# Designing a minibinder against an Actinoplanes Panacea domain protein

The target is an antitoxin SocA-like Panacea domain-containing protein from an unclassified Actinoplanes, possibly just one domain of it.

Target sequence: MTFRNTYVAPMTTSASSVITAINTRRPGLKPAKQHMLMFFMQGHHLAWRDRALFDEPMHATERAVEIDASADSAEPQITDEAALNTIGYVIARYSALSPADLRTLIQASQPWQTATKPGSESRIEWAHLRDWFQRPDETDDPDDERPNRAEVAAAEAYLTSRARKLAAV

Starting binder, 87 residues: SREIEFLMRLADTLAEFDELPEDDFNFLMKVMKRQLGRLLKRRNHPGYEKVLAKQYRLESAGPGERPKEIEAYLAAAQEALADLAAQ

Backbone model:
């Protein structure tokens, strides 16, 4: 009796193939910046698709993050549409930011801060990264509407009073 | 729009921060950070992440760095607002 196994395990793209995709779209980025972009790619992918874009570990460093991977032209091109959408989104939103700005955003994140605590292994945990990138936007809280309007009205009144005083001189 | 013009006026006033009482500056900057962040997020504007990064840097700045970080935040804010106003 012969059984065919038709199950094909879901394929996770490699970090090397992601780096290659970055190089194609934004040639000349230094490895440190590529790794910082991959932090956002992994975070957004985990948040949107509930699965990793790549499985290679990411470690918190003093600068930001590091992945032990490099471009490999022998790797197959990425064909997963979800992966390509995540890569394209992050390149469009983040690639123009300076390394200092990217580092600031990464260091403000709870996954990075947790990985840098004394006694930690420095490894950024995917579950922490997913939770961070899924967190609700504070601006979507309906309870913000009333204090929000009062605060805007107070600022407008201040600007009007200041303009009047400056004109009177 | 009214909201964009309000934030532009607010940014212009904050740019004169060395002429503002500290309490007034702190109040207006709080309004600026909250309202600009909400606007850029709601509009899905590509300047949101840069403004957020500059905001965090300003919040972490020591006294000697603070004026430069205020200027960097306001420059990012004004760039995003000018882009929105042109649409």
């Amino acid at each position: 009796m012969t059984f065919r196994n038709t199950y094909v395990a879901p394929m996770t793209t490699s970090a090397s193939s992601v780096i290659t995709a970055i190089n194609t779209r934004r040639p000349g980025l230094k490895p440190a910046k590529q790794h910082m972009l991959m932090f956002f790619m992994q975070g957004h992918h985990l948040a949107w698709r509930d699965r990793a874009l790549f499985d290679e570990p990411m470690h918190a460093t003093e600068r930001a993050v590091e992945i032990d991977a490099s471009a490999d032209s022998a790797e197959p091109q990425i064909t997963d549409e979800a992966a390509l959408n995540t890569i394209g989104y992050v390149i469009a939103r983040y690639s123009a930011l300076s390394p200092a700005d990217l580092r600031t955003l990464i260091q403000a994140s709870q996954p990075w801060q947790t990985a840098t605590k004394p006694g930690s292994e420095s490894r950024i945990e995917w579950a922490h990264l997913r939770d961070w990138f899924q967190r609700p936007d504070e601006t979507d809280d309906p309870d913000d509407e009333r204090p929000n309007r009062a605060e805007v009205a107070a600022a407008e009144a201040y600007l009007t009073s200041r303009a009047r005083k400056l004109a009177a001189v | 729009s009214r909201e964009i013009e309000f934030l532009m006026r607010l940014a212009d006033t904050l740019a004169e921060f060395d002429e503002l009482p500290e309490d007034d500056f702190n109040f207006l900057m709080k309004v600026m950070k909250r309202q600009l962040g909400r606007l850029l997020k709601r509009r899905n504007h590509p300047g949101y992440e840069k403004v957020l990064a500059k905001q965090y840097r300003l919040e972490s700045a020591g006294p000697g760095e603070r004026p430069k970080e205020i200027e960097a935040y306001l420059a990012a804010a004004q760039e995003a607002l000018a882009d929105l106003a042109a649409q």

The target's site has a helical stretch from Asn148 to Arg162, an acidic segment from Asp137 to Glu145, and a patch from Arg93 to Ala108. The binder's first two helices cover the helical stretch, its second also reaches the acidic segment, and its third lies on the patch.

All structures here are computed models, and all binding outcomes are predictions drawn from them, not measurements. Each variant applies its swaps to the running best, initially the starting binder.

## Phe6 to Leu, Asp24 to Glu, Asn44 to Gly, Tyr56 to Arg

Against the running best, these swaps are predicted to leave binding about unchanged. Leu6 keeps target Glu156 but loses Val152, Ala155 and Leu159, while Arg56 keeps Thr104 but loses Leu105 and Ala108. Glu24 still hydrogen-bonds to target Tyr158, and Gly44 reaches Arg93 through its backbone. The thinner packing has no evident net cost, and the starting binder stays.

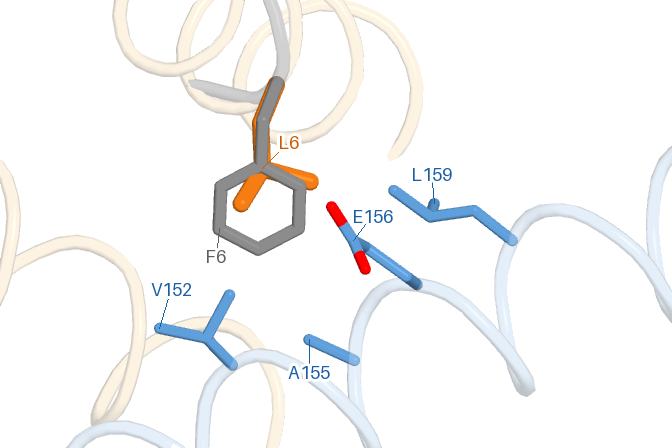
Phe6 to Leu beside target Val152, Ala155, Glu156 and Leu159, with the old side chain gray, the new one orange and target residues blue. In every panel, a dashed line is a polar contact in that particular model; the text goes by what most predictions agree on, which may be fewer bonds.

## Asp24 to Ser, Ala53 to Lys

For this binder, predicted association is strongly disfavored relative to the running best, and no reliable pose emerges. Asp24 had bonded to target Tyr158, and Ala53 had nestled against Asp101 and Leu105. Lysine may be too long for that space, though the shortened residue 24 could also contribute.

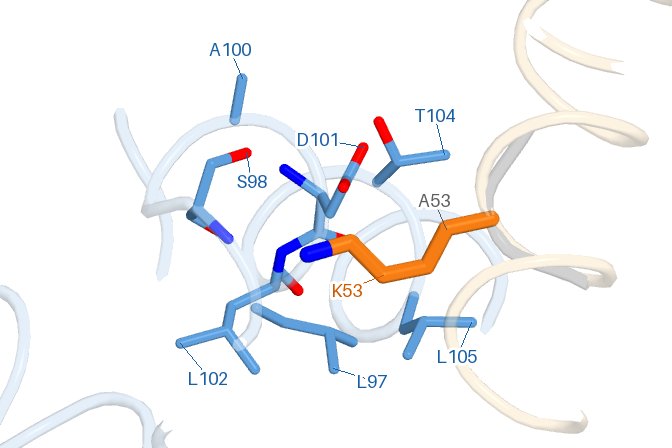
Ala53 to Lys, overlaid on the earlier pose, near target Asp101, Thr104 and Leu105.

## Glu49 to Gln, Tyr56 to Arg

A quick pass in the model suggests this pair hurts binding badly. Neutral Gln49 hydrogen-bonds to target Tyr94 but gives up the salt bridge to Arg93 and the packing on Leu105. Arg56 again contacts only Thr104. Since Arg56 appeared in a tie earlier, the lost charge is the likelier cause.

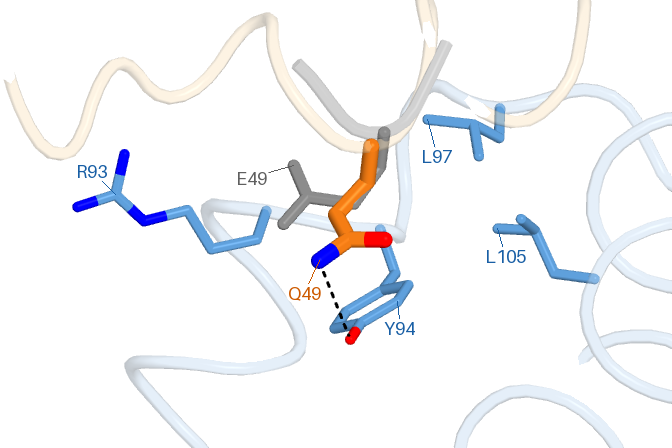
Glu49 to Gln beside target Arg93, Tyr94, Leu97 and Leu105.

## Leu20 to Thr, Lys54 to His

Carrying these swaps, the binder is predicted to be impaired relative to the running best. Thr20 replaces packing on target Arg162 with a hydrogen bond. His54, shorter and mostly uncharged, only grazes target Asp101, where lysine formed a salt bridge. Either exchange could explain the loss.

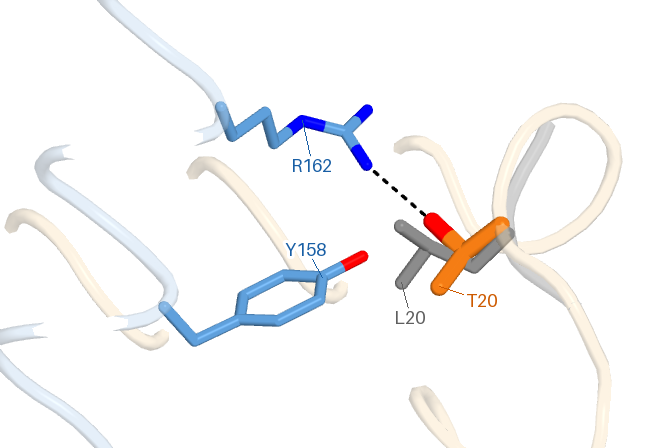
Leu20 to Thr near target Tyr158 and Arg162.

## Glu49 to Asp, Ala53 to Gly

In simulations of the complex, this variant binds far less favorably than the running best and finds no dependable placement. Asp49 shortens the acid that paired with target Arg93. Gly53 removes the methyl group resting on target Asp101 and Leu105, and glycine tends to loosen helices. This variant alone cannot separate the effects.

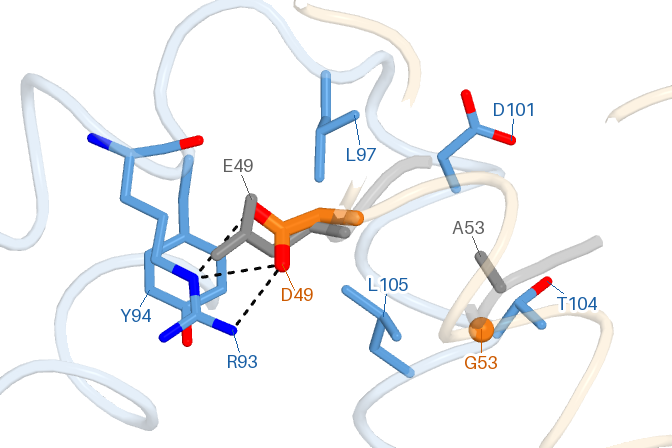
Glu49 to Asp and Ala53 to Gly, with target Arg93, Tyr94, Asp101 and Leu105.

## Glu19 to Asp, Gln35 to Asn

Against the running best, this pair likely loses on predicted binding. Both side chains keep their chemistry but apparently lack reach: Asp19 loses the salt bridge to target Arg162, and Asn35 loses the hydrogen bond to Asn148 and most contact with Val152. Binder Arg38 also lets go of target Thr139 and Glu145.

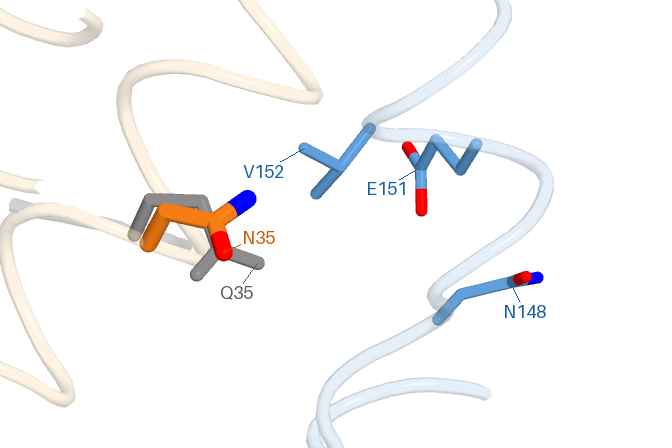
Gln35 to Asn beside target Asn148, Glu151 and Val152.

## Leu28 to Ala, Tyr56 to Ile

These swaps are predicted to make a better binder than the running best. Ala28 gives up leucine's packing on target Ala155 and Tyr158, though binder Phe27 now reaches Tyr158. Compact Ile56 keeps target Thr104 and Ala108 but loses Leu105. Binder Arg38 gains a salt bridge to target Asp140, while Glu19 loses its bridge to Arg162. The contacts do not clearly explain the gain. Both swaps carry forward.

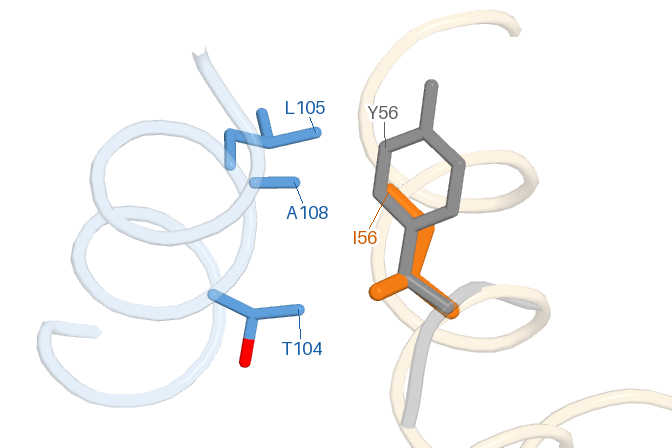
Tyr56 to Ile beside target Thr104, Leu105 and Ala108.

## Gln35 to Asn, Ala53 to Asn

Modelled association is heavily disfavored relative to the running best, with no trustworthy pose. Gln35 had hydrogen-bonded to target Asn148 and Glu151, which asparagine may not reach. Asn53 puts a larger, polar group where alanine met target Asp101 and Leu105. Lysine, glycine and asparagine at 53 all accompany large losses, suggesting a close fit, although none is tested alone.

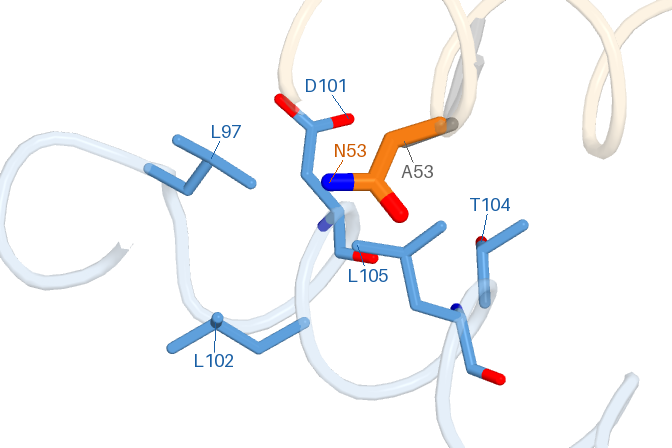
Ala53 to Asn, overlaid on the earlier pose, near target Asp101, Thr104 and Leu105.

## Phe27 to His, Val31 to Ile, Asn44 to Ser, Glu49 to Lys

At first pass, this set seems to hurt predicted binding severely, leaving the pose unresolved. Lys49 puts a positive charge where glutamate paired with target Arg93, so repulsion is plausible. The other swaps alter Asn44's bond to that arginine and the nonpolar packing of Phe27 and Val31 around target Ala155, so the blame may be shared.

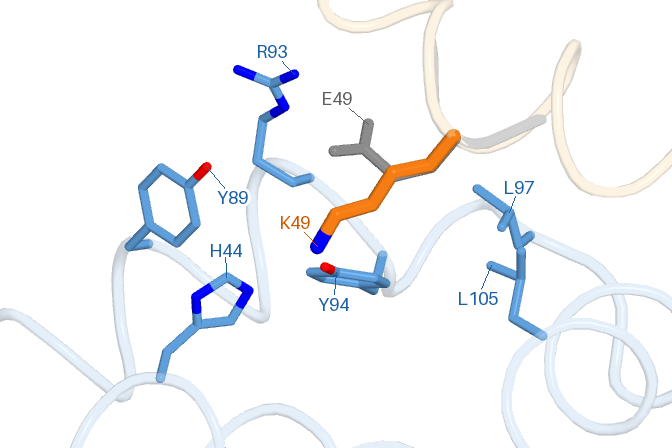
Glu49 to Lys, overlaid on the earlier pose, near target Arg93, Tyr94 and Leu97.

## Ala28 to Leu, Glu49 to Asp

With these swaps, the binder's predicted binding is greatly improved over the running best. Leu28 restores packing on target Ala155 and Tyr158. Asp49 keeps the Arg93 salt bridge and Tyr94 contact, and adds Leu97. Binder Glu19 regains target Arg162, while Asn44 and His45 lose their bonds to Arg93.

Both swaps carry forward. In hindsight, Gly53 looks the likelier problem in the earlier Asp49 variant, and Ile56 the likelier benefit in the Ala28 variant.

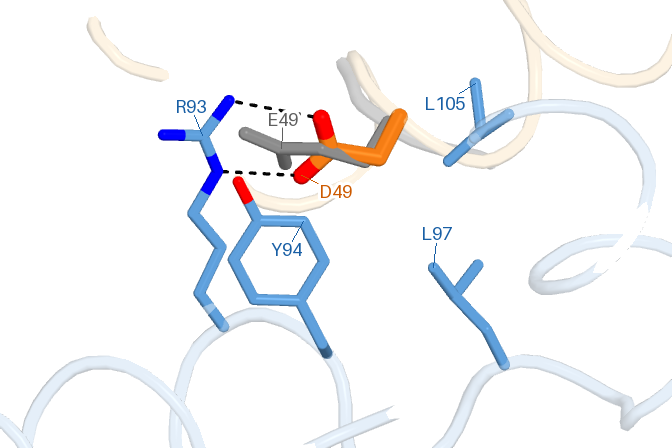
Glu49 to Asp beside target Arg93, Tyr94, Leu97 and Leu105.

## Val31 to Ser, Leu52 to Met

In simulation, this variant binds much less favorably than the running best. Valine had packed on target Glu151 and Ala155, whereas small, polar Ser31 only brushes Ala155. Met52 makes little of leucine's contact with target Leu105, and binder Gln35 slips off Val152. Lost packing at both patches probably accounts for the drop.

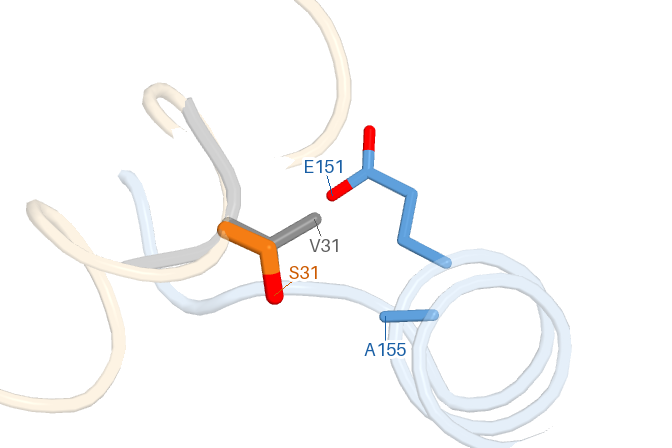
Val31 to Ser beside target Glu151 and Ala155.

## Asp24 to Glu, Arg42 to Ile

Against the running best, this pair likely ties on computed binding. Glu24 hydrogen-bonds to and packs on target Tyr158 just as aspartate does, and neither residue at 42 makes lasting target contact. The running best stays.

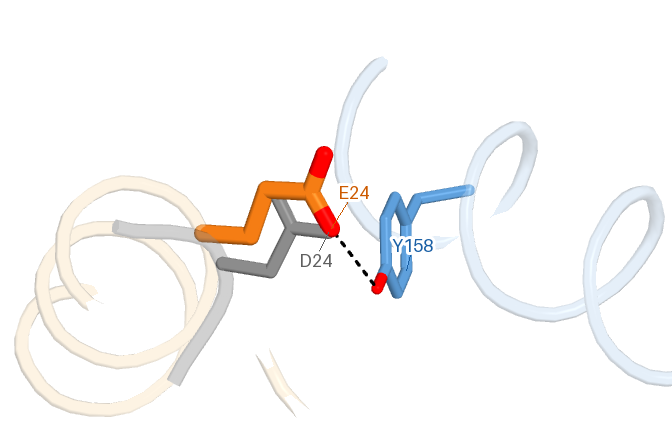
Asp24 to Glu beside target Tyr158.

## Lys30 to Arg, Arg38 to Lys, Lys41 to Arg, Leu52 to Lys

This set is predicted to leave the binder better than the running best. Arg30 and Lys38 turn marginal contacts into salt bridges, the former with target Glu151 and the latter with Asp144 and Glu145. Arg41 keeps the bridge to target Asp137 and adds packing on Glu138, though it remains near the like-charged Arg93.

Lys52 still packs on target Leu105 while its amine pairs with Glu138, and binder Tyr48 gains hydrogen bonds to Glu138 and the Asp137 backbone. Better pairing with this acidic surface plausibly explains the gain, but no swap is isolated. All four carry forward.

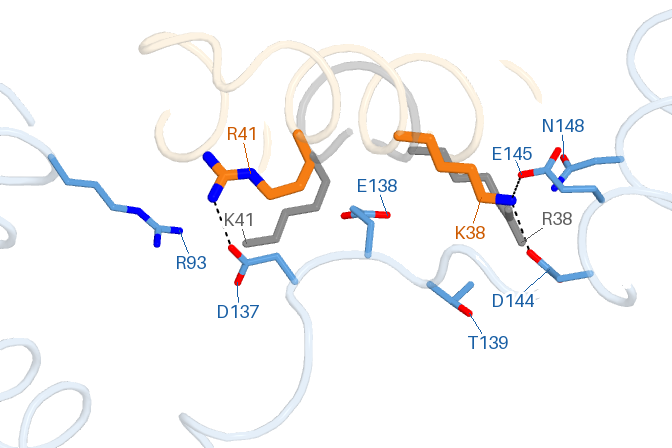
Arg38 to Lys and Lys41 to Arg, with target Arg93, Asp137, Glu138, Asp144 and Glu145.

## Asp49 to Glu, Ile56 to Ser

Predicted association is sharply disfavored relative to the running best. The binder shifts to another pose, in which neither new residue holds the target and the bonds from Gln35 to target Asn148 and Lys38 to Asp144 disappear. Glu49 is compatible with the original pose in earlier designs, so losing isoleucine's packing on target Thr104 and Ala108 may drive the shift.

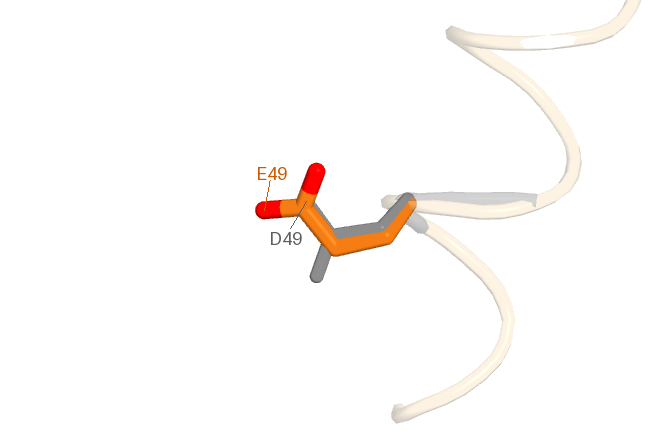
Asp49 to Glu, with the old binder overlaid on the new pose and no target residue near enough to draw.

## Leu10 to Ser, Pro21 to Glu, Arg34 to Tyr, Asp49 to Glu

A quick computed pass suggests these swaps hurt binding. Ser10 nearly loses target Leu159, and Glu21 drops proline's faint contact with Tyr158. Tyr34 trades a hydrogen bond to target Asn148 and a salt bridge to Glu151 for packing on Asp141, Arg146 and Pro147. Glu49 keeps target Arg93 but loses Leu97. Several of these losses may add up.

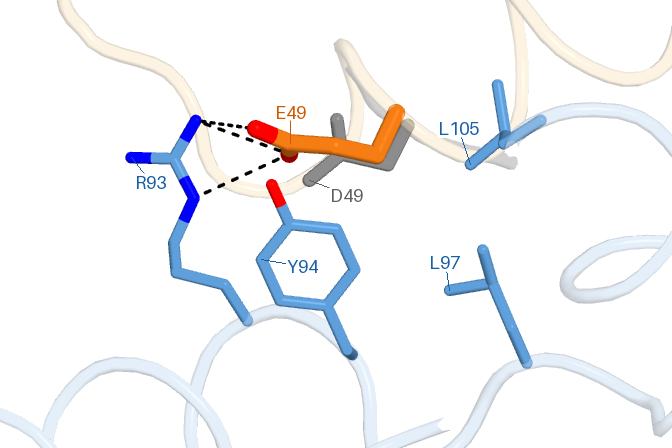
Asp49 to Glu beside target Arg93, Tyr94, Leu97 and Leu105.

## The best design

The overall best carries Lys30 to Arg, Arg38 to Lys, Lys41 to Arg, Glu49 to Asp, Leu52 to Lys and Tyr56 to Ile. It is predicted to bind far better than the starting binder, with a confidently modelled interface.

Final sequence: SREIEFLMRLADTLAEFDELPEDDFNFLMRVMKRQLGKLLRRRNHPGYDKVKAKQIRLESAGPGERPKEIEAYLAAAQEALADLAAQ

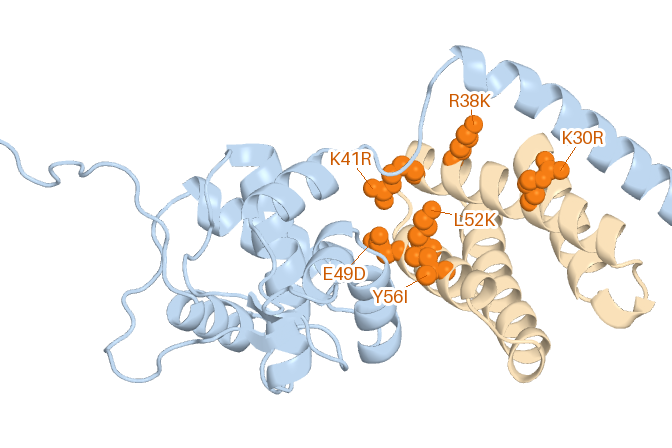
The final complex, with the target pale blue, the binder pale orange and side chains that differ from the start as orange spheres.

## What this target wants

Along the target's helix from Val152 to Leu159, the predictions favor nonpolar packing from binder Phe6, Leu10, Phe27, Leu28 and Val31. At its far end, binder Glu16 and Glu19 pair with target Arg162, and either acid at 24 suits Tyr158.

Facing the target's acidic residues, they favor long, positive side chains at binder positions 30, 34, 38, 41, 52 and 54, with Gln35 reaching target Asn148. On the third helix they favor an acid at 49, preferably aspartate, for target Arg93, alanine at 53 against Asp101 and Leu105, and isoleucine at 56 over Thor104 and Ala108.

The predictions argue against removing the negative charge at 49, resizing Ala53, shortening Glu19 or Gln35, and placing serine at 10, 31 or 56. Each of these preferences is inferred from swaps made in combination.